# Designing a minibinder against an Alteromonas stress responsive alpha-beta barrel

This site on the stress responsive alpha-beta barrel from Alteromonas mixes hydrophobic and aromatic side chains with charged ones. A binder has to cover the greasy surface without burying polar groups that have no partner. All structures and binding effects described here are computed, not measured.

Target sequence: MTDIKRRQFVTSAGALASFAVLPASASSPSSLPSASAKSSSMKNSMLPPILHMVYFWLNNPGSNEDRAKLIAGLESLKAIPQIHSLHIGVPANTLKRDVIDNSFDVSELMFFESIEAQNEYQSHPIHKQFVEQCSDLWRKVIVRDSVSV

Starting minibinder, 94 residues: DPAVERMERLAERIQDLIEFMMEQEAAFEADENPSEEREREYDEVQERTGEETMELLGELREAIEAADVSEEVLARARARLKELYFELYLFLGI

Folding the sequences together gives this model.
């Protein structure tokens, strides 16, 4: 067992001479500002730029007890100051449409002010405790991190 | 005992895959200027390895649930499973 810190990955979207997006611990946003996209930049700056989306499939999807444990674990993350906002959900009972994937059991959506804030969240003792207590509740998890344009 | 041997093989394989992903990350981070191809190759290896590791964790859980062994062996196997889940998802950054 090791205490290896996890690095944030950075997928470069502007690979041609884009040294403005540093792979190191720089807090630079991956969104490239431009004068022609000024109004889009302003809208994105009203929301924190980093979106962390997580979907969980339980080992026991019929178990209300296991679902409640996972939700309670996610609720405990709210004490982590680096999280700007957190939404915890279950599949919504919206109209059925083929593009809607309602197969997950629990969802987590978080905003962060920066990649650095998300890194601090990932290493936070409360997050470590959540993973330790809850990670054997799910059989599958999908994580999507995105940055505002 | 075949059930115990299966559980031990699964746990060992899972541990090896987690260690492999950590070694690959360390090697990739030591490369100051990786090519675009090197980055893509690294991402593909880590994604595939992580998926295999999650599948094997599910198999280990099922093997523990199906095993006809003493409660003491089950307790140790469940503790090992929980440790492996913890190590993987702490590394992946959930």
């Amino acid at each position: 067992m090791t205490d290896i810190k996890r690095r944030q990955f950075v997928t470069s979207a502007g690979a041609l001479a884009s040294f403005a997006v540093l792979p190191a611990s720089a807090s630079s946003p991956s969104s490239l500002p431009s004068a022609s996209a000024k109004s889009s930049s302003m809208k994105n700056s009203m929301l924190p730029p980093i979106l962390h989306m997580v979907y969980f499939w339980l080992n026991n999807p019929g178990s209300n007890e296991d679902r409640a444990k996972l939700i309670a674990g996610l609720e405990s993350l709210k004490a982590i100051p680096q999280i700007h906002s957190l939404h915890i959900g279950v599949p919504a009972n919206t109209l059925k449409r083929d593009v809607i994937d309602n197969s997950f059991d629990v969802s987590e959506l978080m905003f962060f002010e920066s990649i650095e804030a998300q890194n601090e969240y990932q290493s936070h003792p409360i997050h470590k405790q959540f993973v330790e207590q809850c990670s054997d509740l799910w059989r599958k998890v999908i994580v999507r991190d995105s940055v505002s344009v | 005992d075949p059930a115990v041997e299966r559980m031990e093989r699964l746990a060992e394989r899972i541990q090896d895959l987690i260690e492999f992903m950590m070694e690959q990350e360390a090697a990739f981070e030591a490369d100051e200027n990786p090519s675009e191809e090197r980055e893509r190759e690294y991402d593909e290896v880590q994604e595939r390895t992580g998926e295999e590791t999650m599948e094997l964790l599910g198999e280990l859980r099922e093997a523990i649930e199906a095993a006809d062994v003493s409660e003491e062996v089950l307790a140790r196997a469940r503790a090992r499973l929980k440790e492996l889940y913890f190590e993987l998802y702490l590394f992946l950054g959930i």

The binder starts out engaging the target mainly through its third helix and C-terminal tail. Each candidate adds substitutions to the best binder so far, the incumbent, and is compared with it.

## Candidate 1: R61D, L90Q

R61, in binder helix 2, rests against target N59 and hydrogen-bonds to N60. L90, in helix 3, lies against target K128. Computed binding goes down sharply, and the starting design stays. No reliable pose emerges, so any explanation is inference: aspartate may be too short to replace arginine, and glutamine may suit lysine's hydrocarbon stem less than leucine does.

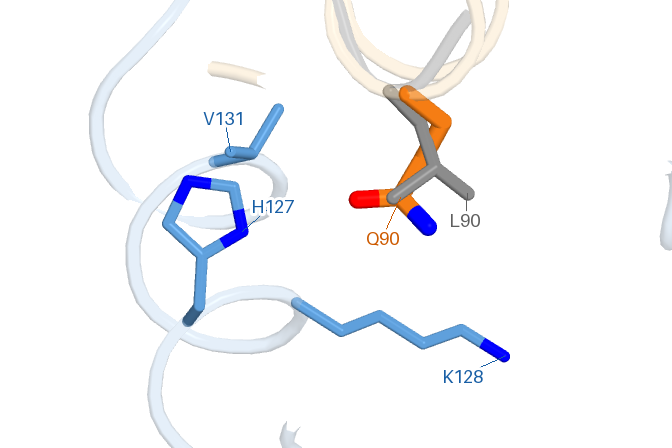
L90Q overlaid on the earlier pose near target H127, K128 and V131, with the old side chain gray, the new one orange and target residues blue. In every panel, a dashed line is a polar contact in that particular model; the text goes by what most predictions agree on, which may be fewer bonds.

## Candidate 2: M22R, R61V, E87K, I94R

Binder M22 and E87 have no steady contacts, while R61 meets target N59 and N60. The terminal I94 touches target F56 and V141 and makes a backbone hydrogen bond with H52. The set is expected to reduce affinity greatly and is dropped. The complex is too uncertain to read, but putting a charge at a hydrophobic contact and removing R61's polar reach are both plausible costs.

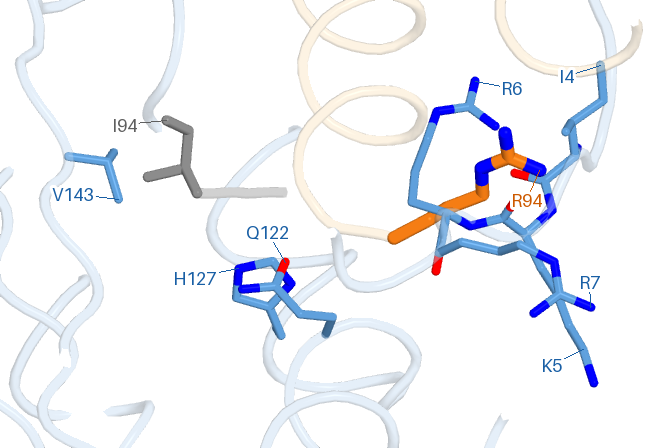
I94R overlaid on the earlier pose, with target R6, Q122, H127 and V143.

## Candidate 3: E29L, E36D, R61K, K82T

E29 grazes target R7, E36 has no regular partner, and R61 contacts target N59 and N60. K82, in helix 3, forms a salt bridge with target D136 and hydrogen-bonds to the backbone of E132 and Q133. The incumbent stays, as computed binding falls steeply and the pose becomes uncertain. Threonine probably cannot reach K82's partners, and lysine at 61 keeps the charge but lacks arginine's hydrogen-bonding geometry.

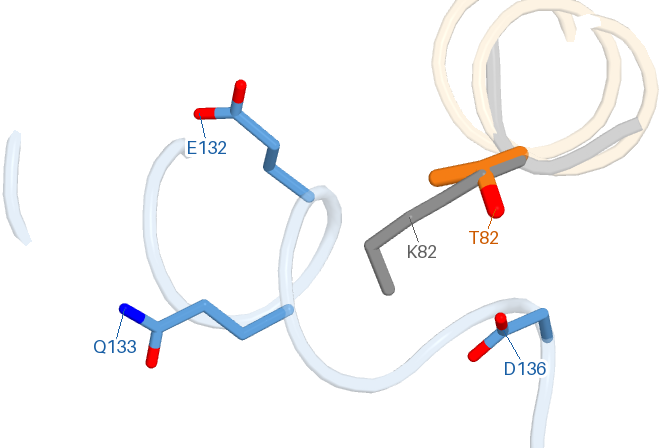
K82T overlaid on the earlier pose beside target E132, Q133 and D136.

## Candidate 4: F86H, Y89P

Both positions are in helix 3. F86 covers target V131 and E132, with a backbone hydrogen bond to S135. Y89 sits against target S135, W138 and V141 and hydrogen-bonds to W138. This pair is expected to reduce affinity and is discarded. No dependable pose results, though proline probably distorts the helix while removing a broad contact surface.

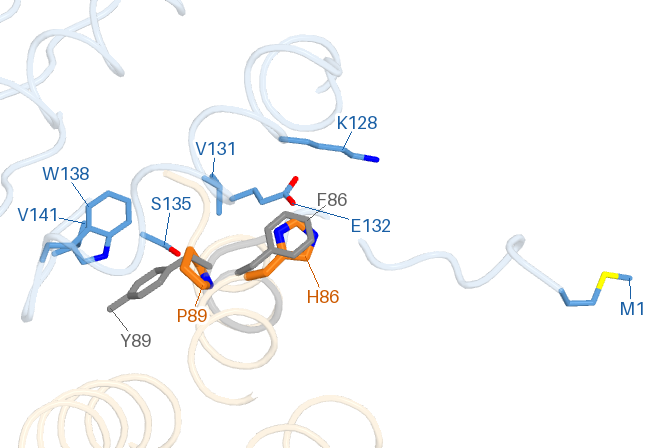
F86H and Y89P with target V131, E132, S135, W138 and V141.

## Candidate 5: M22F, E29Y, K82R, Y89H

In helix 1, M22 has no steady contact and E29 only brushes target R7. K82 pairs with target D136, and Y89 lies against W138 and V141. Computed binding goes down, so nothing is kept. The placement is unclear, but histidine may be too polar for Y89's hydrophobic neighbors.

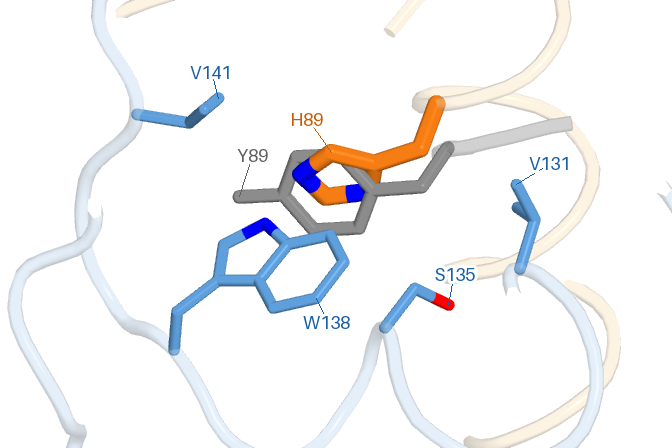
Y89H near target V131, S135, W138 and V141.

## Candidate 6: F91M, G93T

F91 contacts target R6 through both packing and a backbone hydrogen bond. G93, in the tail, lightly touches target H52 and Q122. The substitutions are expected to reduce affinity, leaving the incumbent in place. The model offers no trustworthy contacts; a branched threonine might restrict a backbone shape that glycine allows.

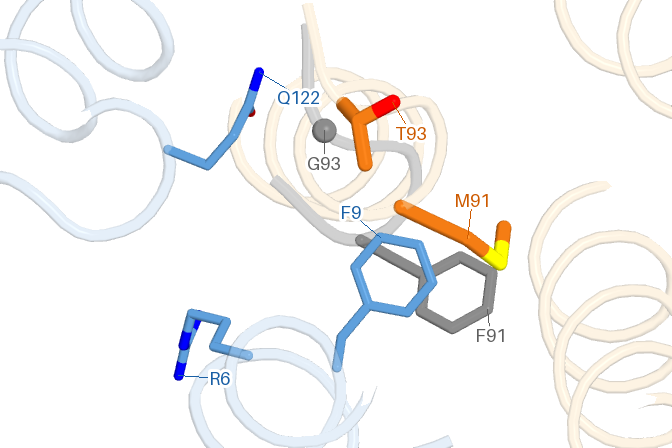
G93T and F91M with target R6, F9 and Q122.

## Candidate 7: K82N, I94L

K82 bonds to target E132, Q133 and D136, while I94 nestles against target F56 and V141. Computed binding drops, and the pair is rejected. With the pose unresolved, either the shorter, neutral asparagine or leucine's different branching could be responsible.

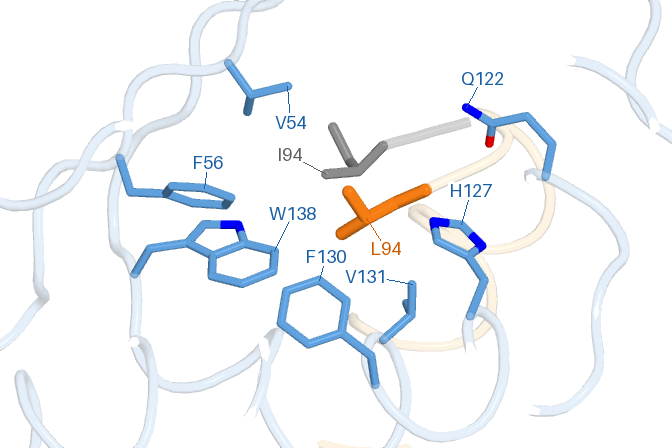
I94L overlaid on the earlier pose among target V54, F56, F130 and W138.

## Candidate 8: E25Y, M54R, F86L, L92E

Three of these binder residues make only glancing contacts: E25 with target K5 and R6, M54 with V141, and L92 with R6. F86 lies across target V131 and E132. The expected effect is reduced affinity, so the incumbent holds. No clear pose explains it, although two hydrophobic residues become charged, which could disturb the binder's own packing.

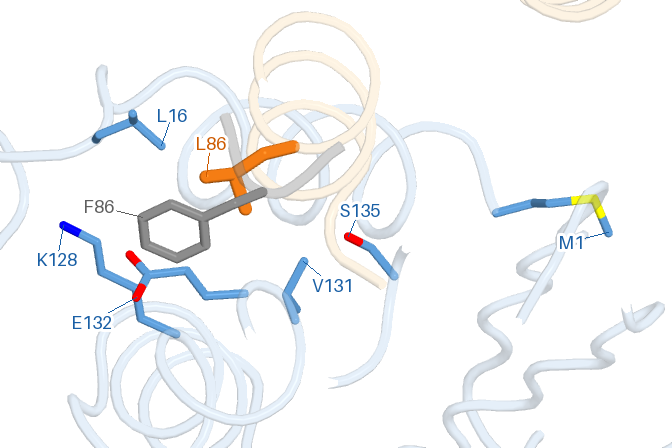
F86L near target K128, V131, E132 and S135.

## Candidate 9: Y89R, L90E

Y89 meets target S135, W138 and V141, and its neighbor L90 meets target K128. Computed binding goes down by a wide margin, and both are discarded. Glutamate could in principle pair with K128, but no credible pose shows that. Adjacent charges on a largely hydrophobic contact face are probably costly to bury.

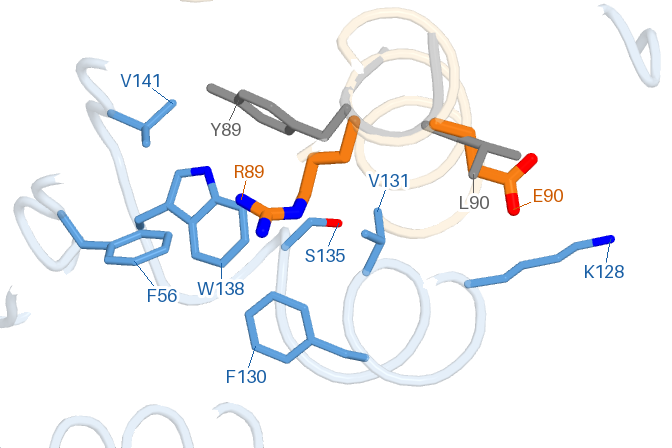
Y89R and L90E overlaid on the earlier pose, with target K128, V131, W138 and V141.

## Candidate 10: E25Y, K82G

E25 skims target K5 and R6, while K82 bonds to target E132, Q133 and D136. Together these are expected to reduce affinity severely, and neither is retained. The binder cannot be placed with confidence. Glycine removes the lysine side chain and may loosen helix 3, while tyrosine gives up a negative charge near basic target residues.

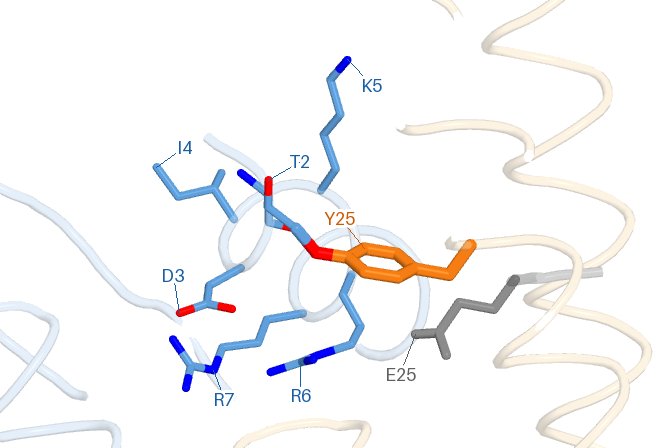
E25Y beside target I4, K5, R6 and R7.

## Candidate 11: E25Q, F86E, F91W, I94L

E25 and F91 lie by target R6, F86 against target V131 and E132, and I94 against target F56 and V141. The incumbent survives because computed binding goes down. The geometry is uncertain, but glutamate at 86 could be repelled by target E132.

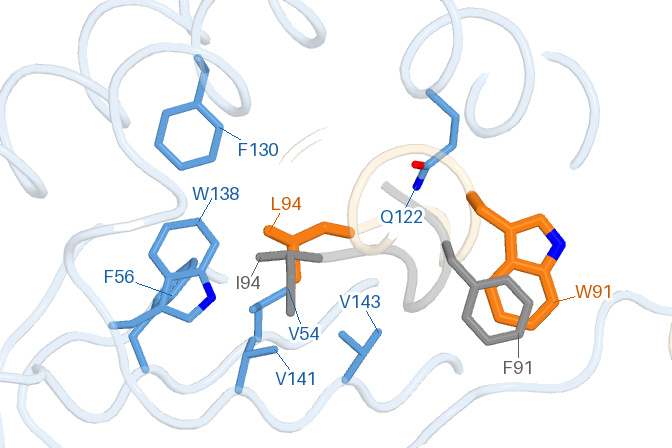
I94L and F91W with target F56, Q122, W138 and V141.

## Candidate 12: E87L, Y89R

E87 has no steady target partner, whereas Y89 contacts target S135, W138 and V141. Computed binding declines, again without a reliable pose, and the pair is dropped. Both candidates carrying Y89R lose, suggesting that a charge suits this spot poorly, though neither tests it alone.

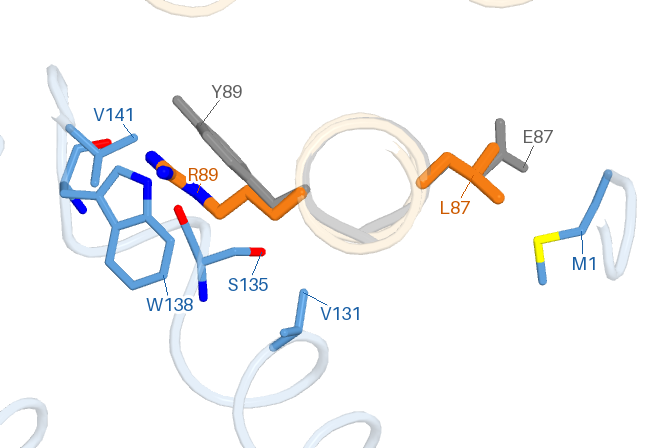
Y89R and E87L overlaid on the earlier pose near target S135, W138 and V141.

## Candidate 13: E87Q, Y89F

E87 makes no lasting contact, and Y89 both touches and hydrogen-bonds to target W138. Computed binding goes up substantially, making this the new incumbent. The pose shifts, and F89 keeps the contacts with target S135, W138 and V141 without the hydrogen bond. A plain aromatic ring may fit this hydrophobic patch better than one carrying a hydroxyl. Q87 still has no steady partner, but its loss of charge could also contribute.

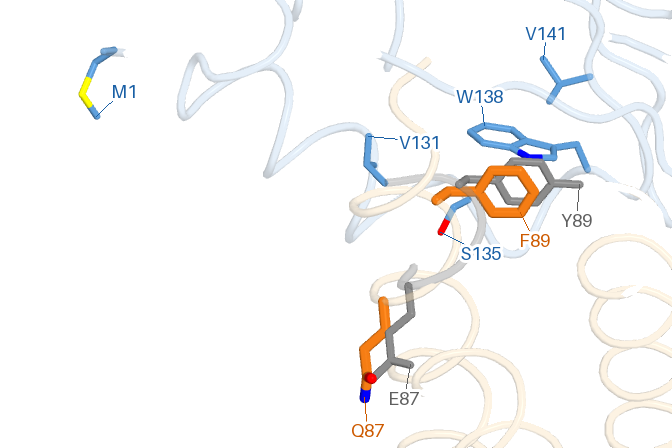
Y89F and E87Q with target V131, S135, W138 and V141.

## Candidate 14: D16E, E39K, F86V, I94P

D16 and E39 have no regular target contacts. In the incumbent's shifted pose, F86 touches target K128, V131 and E132 and has a backbone hydrogen bond with S135. I94 touches target F56, W138 and V143, with backbone hydrogen bonds to Q122 and H127. The set is expected to enhance affinity, and all four carry forward.

The binder shifts again, with E16 and K39 still out of steady contact. V86 touches only target E132, and P94 meets target W138 and V141 while keeping the H127 bond. Binder L90 gains target V131, K82 gains packing against D136, and G93 gains a backbone bond with Q122. Binder Y85 loses its backbone bond with target S135, and L92 leaves F9. Compact residues at 86 and 94 may let the helix and tail settle better, but neither is tested alone.

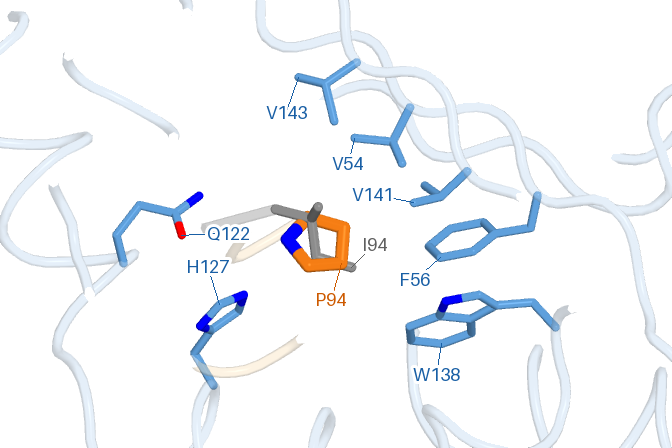
I94P among target F56, H127, W138 and V141.

## Candidate 15: A26F, Y85L

A26, in helix 1, has no steady target contact. Y85, in helix 3, lies against target S135 and D136 and now hydrogen-bonds to N59. Computed binding goes up, and both substitutions are kept.

After another shift, L85 retains target S135 and D136 but not the N59 bond, and F26 has no steady partner. Binder M54 gains target K140, and G93 gains a backbone bond with H52. K82 trades its D136 packing and salt bridge for packing against target E132. The smaller leucine may allow a closer fit, or F26 may act through the binder's fold.

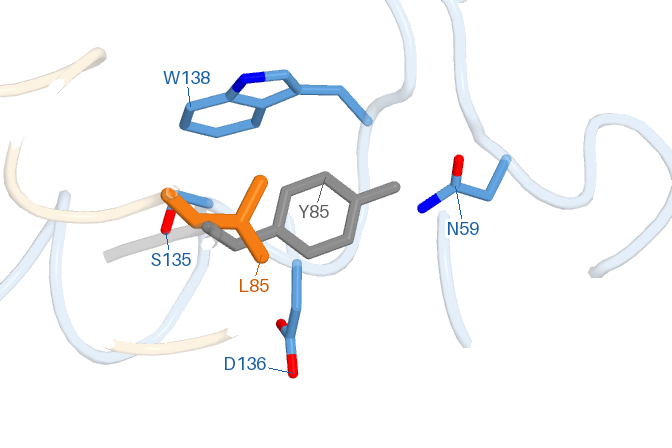
Y85L near target N59, S135, D136 and W138.

## The resulting design

Candidate 15 is the best overall, carrying D16E, A26F, E39K, Y85L, F86V, E87Q, Y89F and I94P. Its interface is modelled confidently, and its predicted binding is far stronger than the starting design's.

Final sequence: DPAVERMERLAERIQELIEFMMEQEFAFEADENPSEERKREYDEVQERTGEETMELLGELREAIEAADVSEEVLARARARLKELLVQLFLFLGP

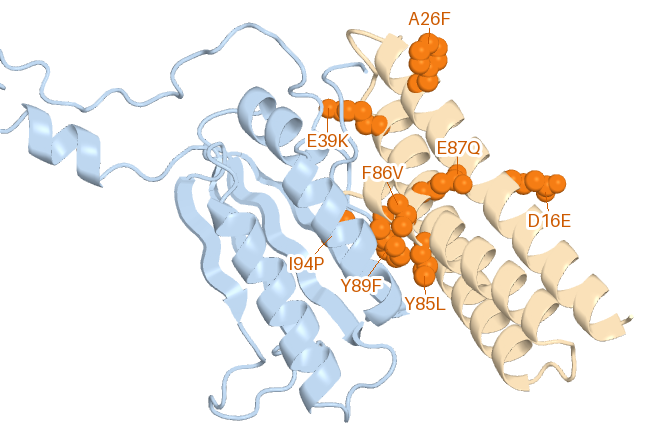
The final complex, with the target pale blue, the binder pale orange and side chains that differ from the start as orange spheres.

## What this target wants from a binder

The predictions favor a hydrophobic face on helix 3. Binder F89 supplies a nonpolar ring for target S135, W138 and V141, and L90 covers target K128 and V131. Smaller aliphatic residues suit 85, against target S135 and D136, and 86, against E132, although leucine at 86 appears in a losing candidate.

In the tail, the models favor glycine at 93 and proline at 94. These make backbone hydrogen bonds with target H52, Q122, Y121 and H127, and the proline rests against target F56 and W138. Helix 2 extends the interface, with binder Y42 at target A13, E47 at F9 and V10, and M54 at F9 and K140.

Keep the long basic side chains of binder R61, by target N59, and K82, by target E132. Every candidate replacing either loses predicted affinity, although the D136 salt bridge itself appears dispensable. The predictions also argue against charged or polar residues at 86, 89 and 90, arginine at 94, and proline at 89. Because substitutions always come in groups here, these preferences are inferred rather than isolated.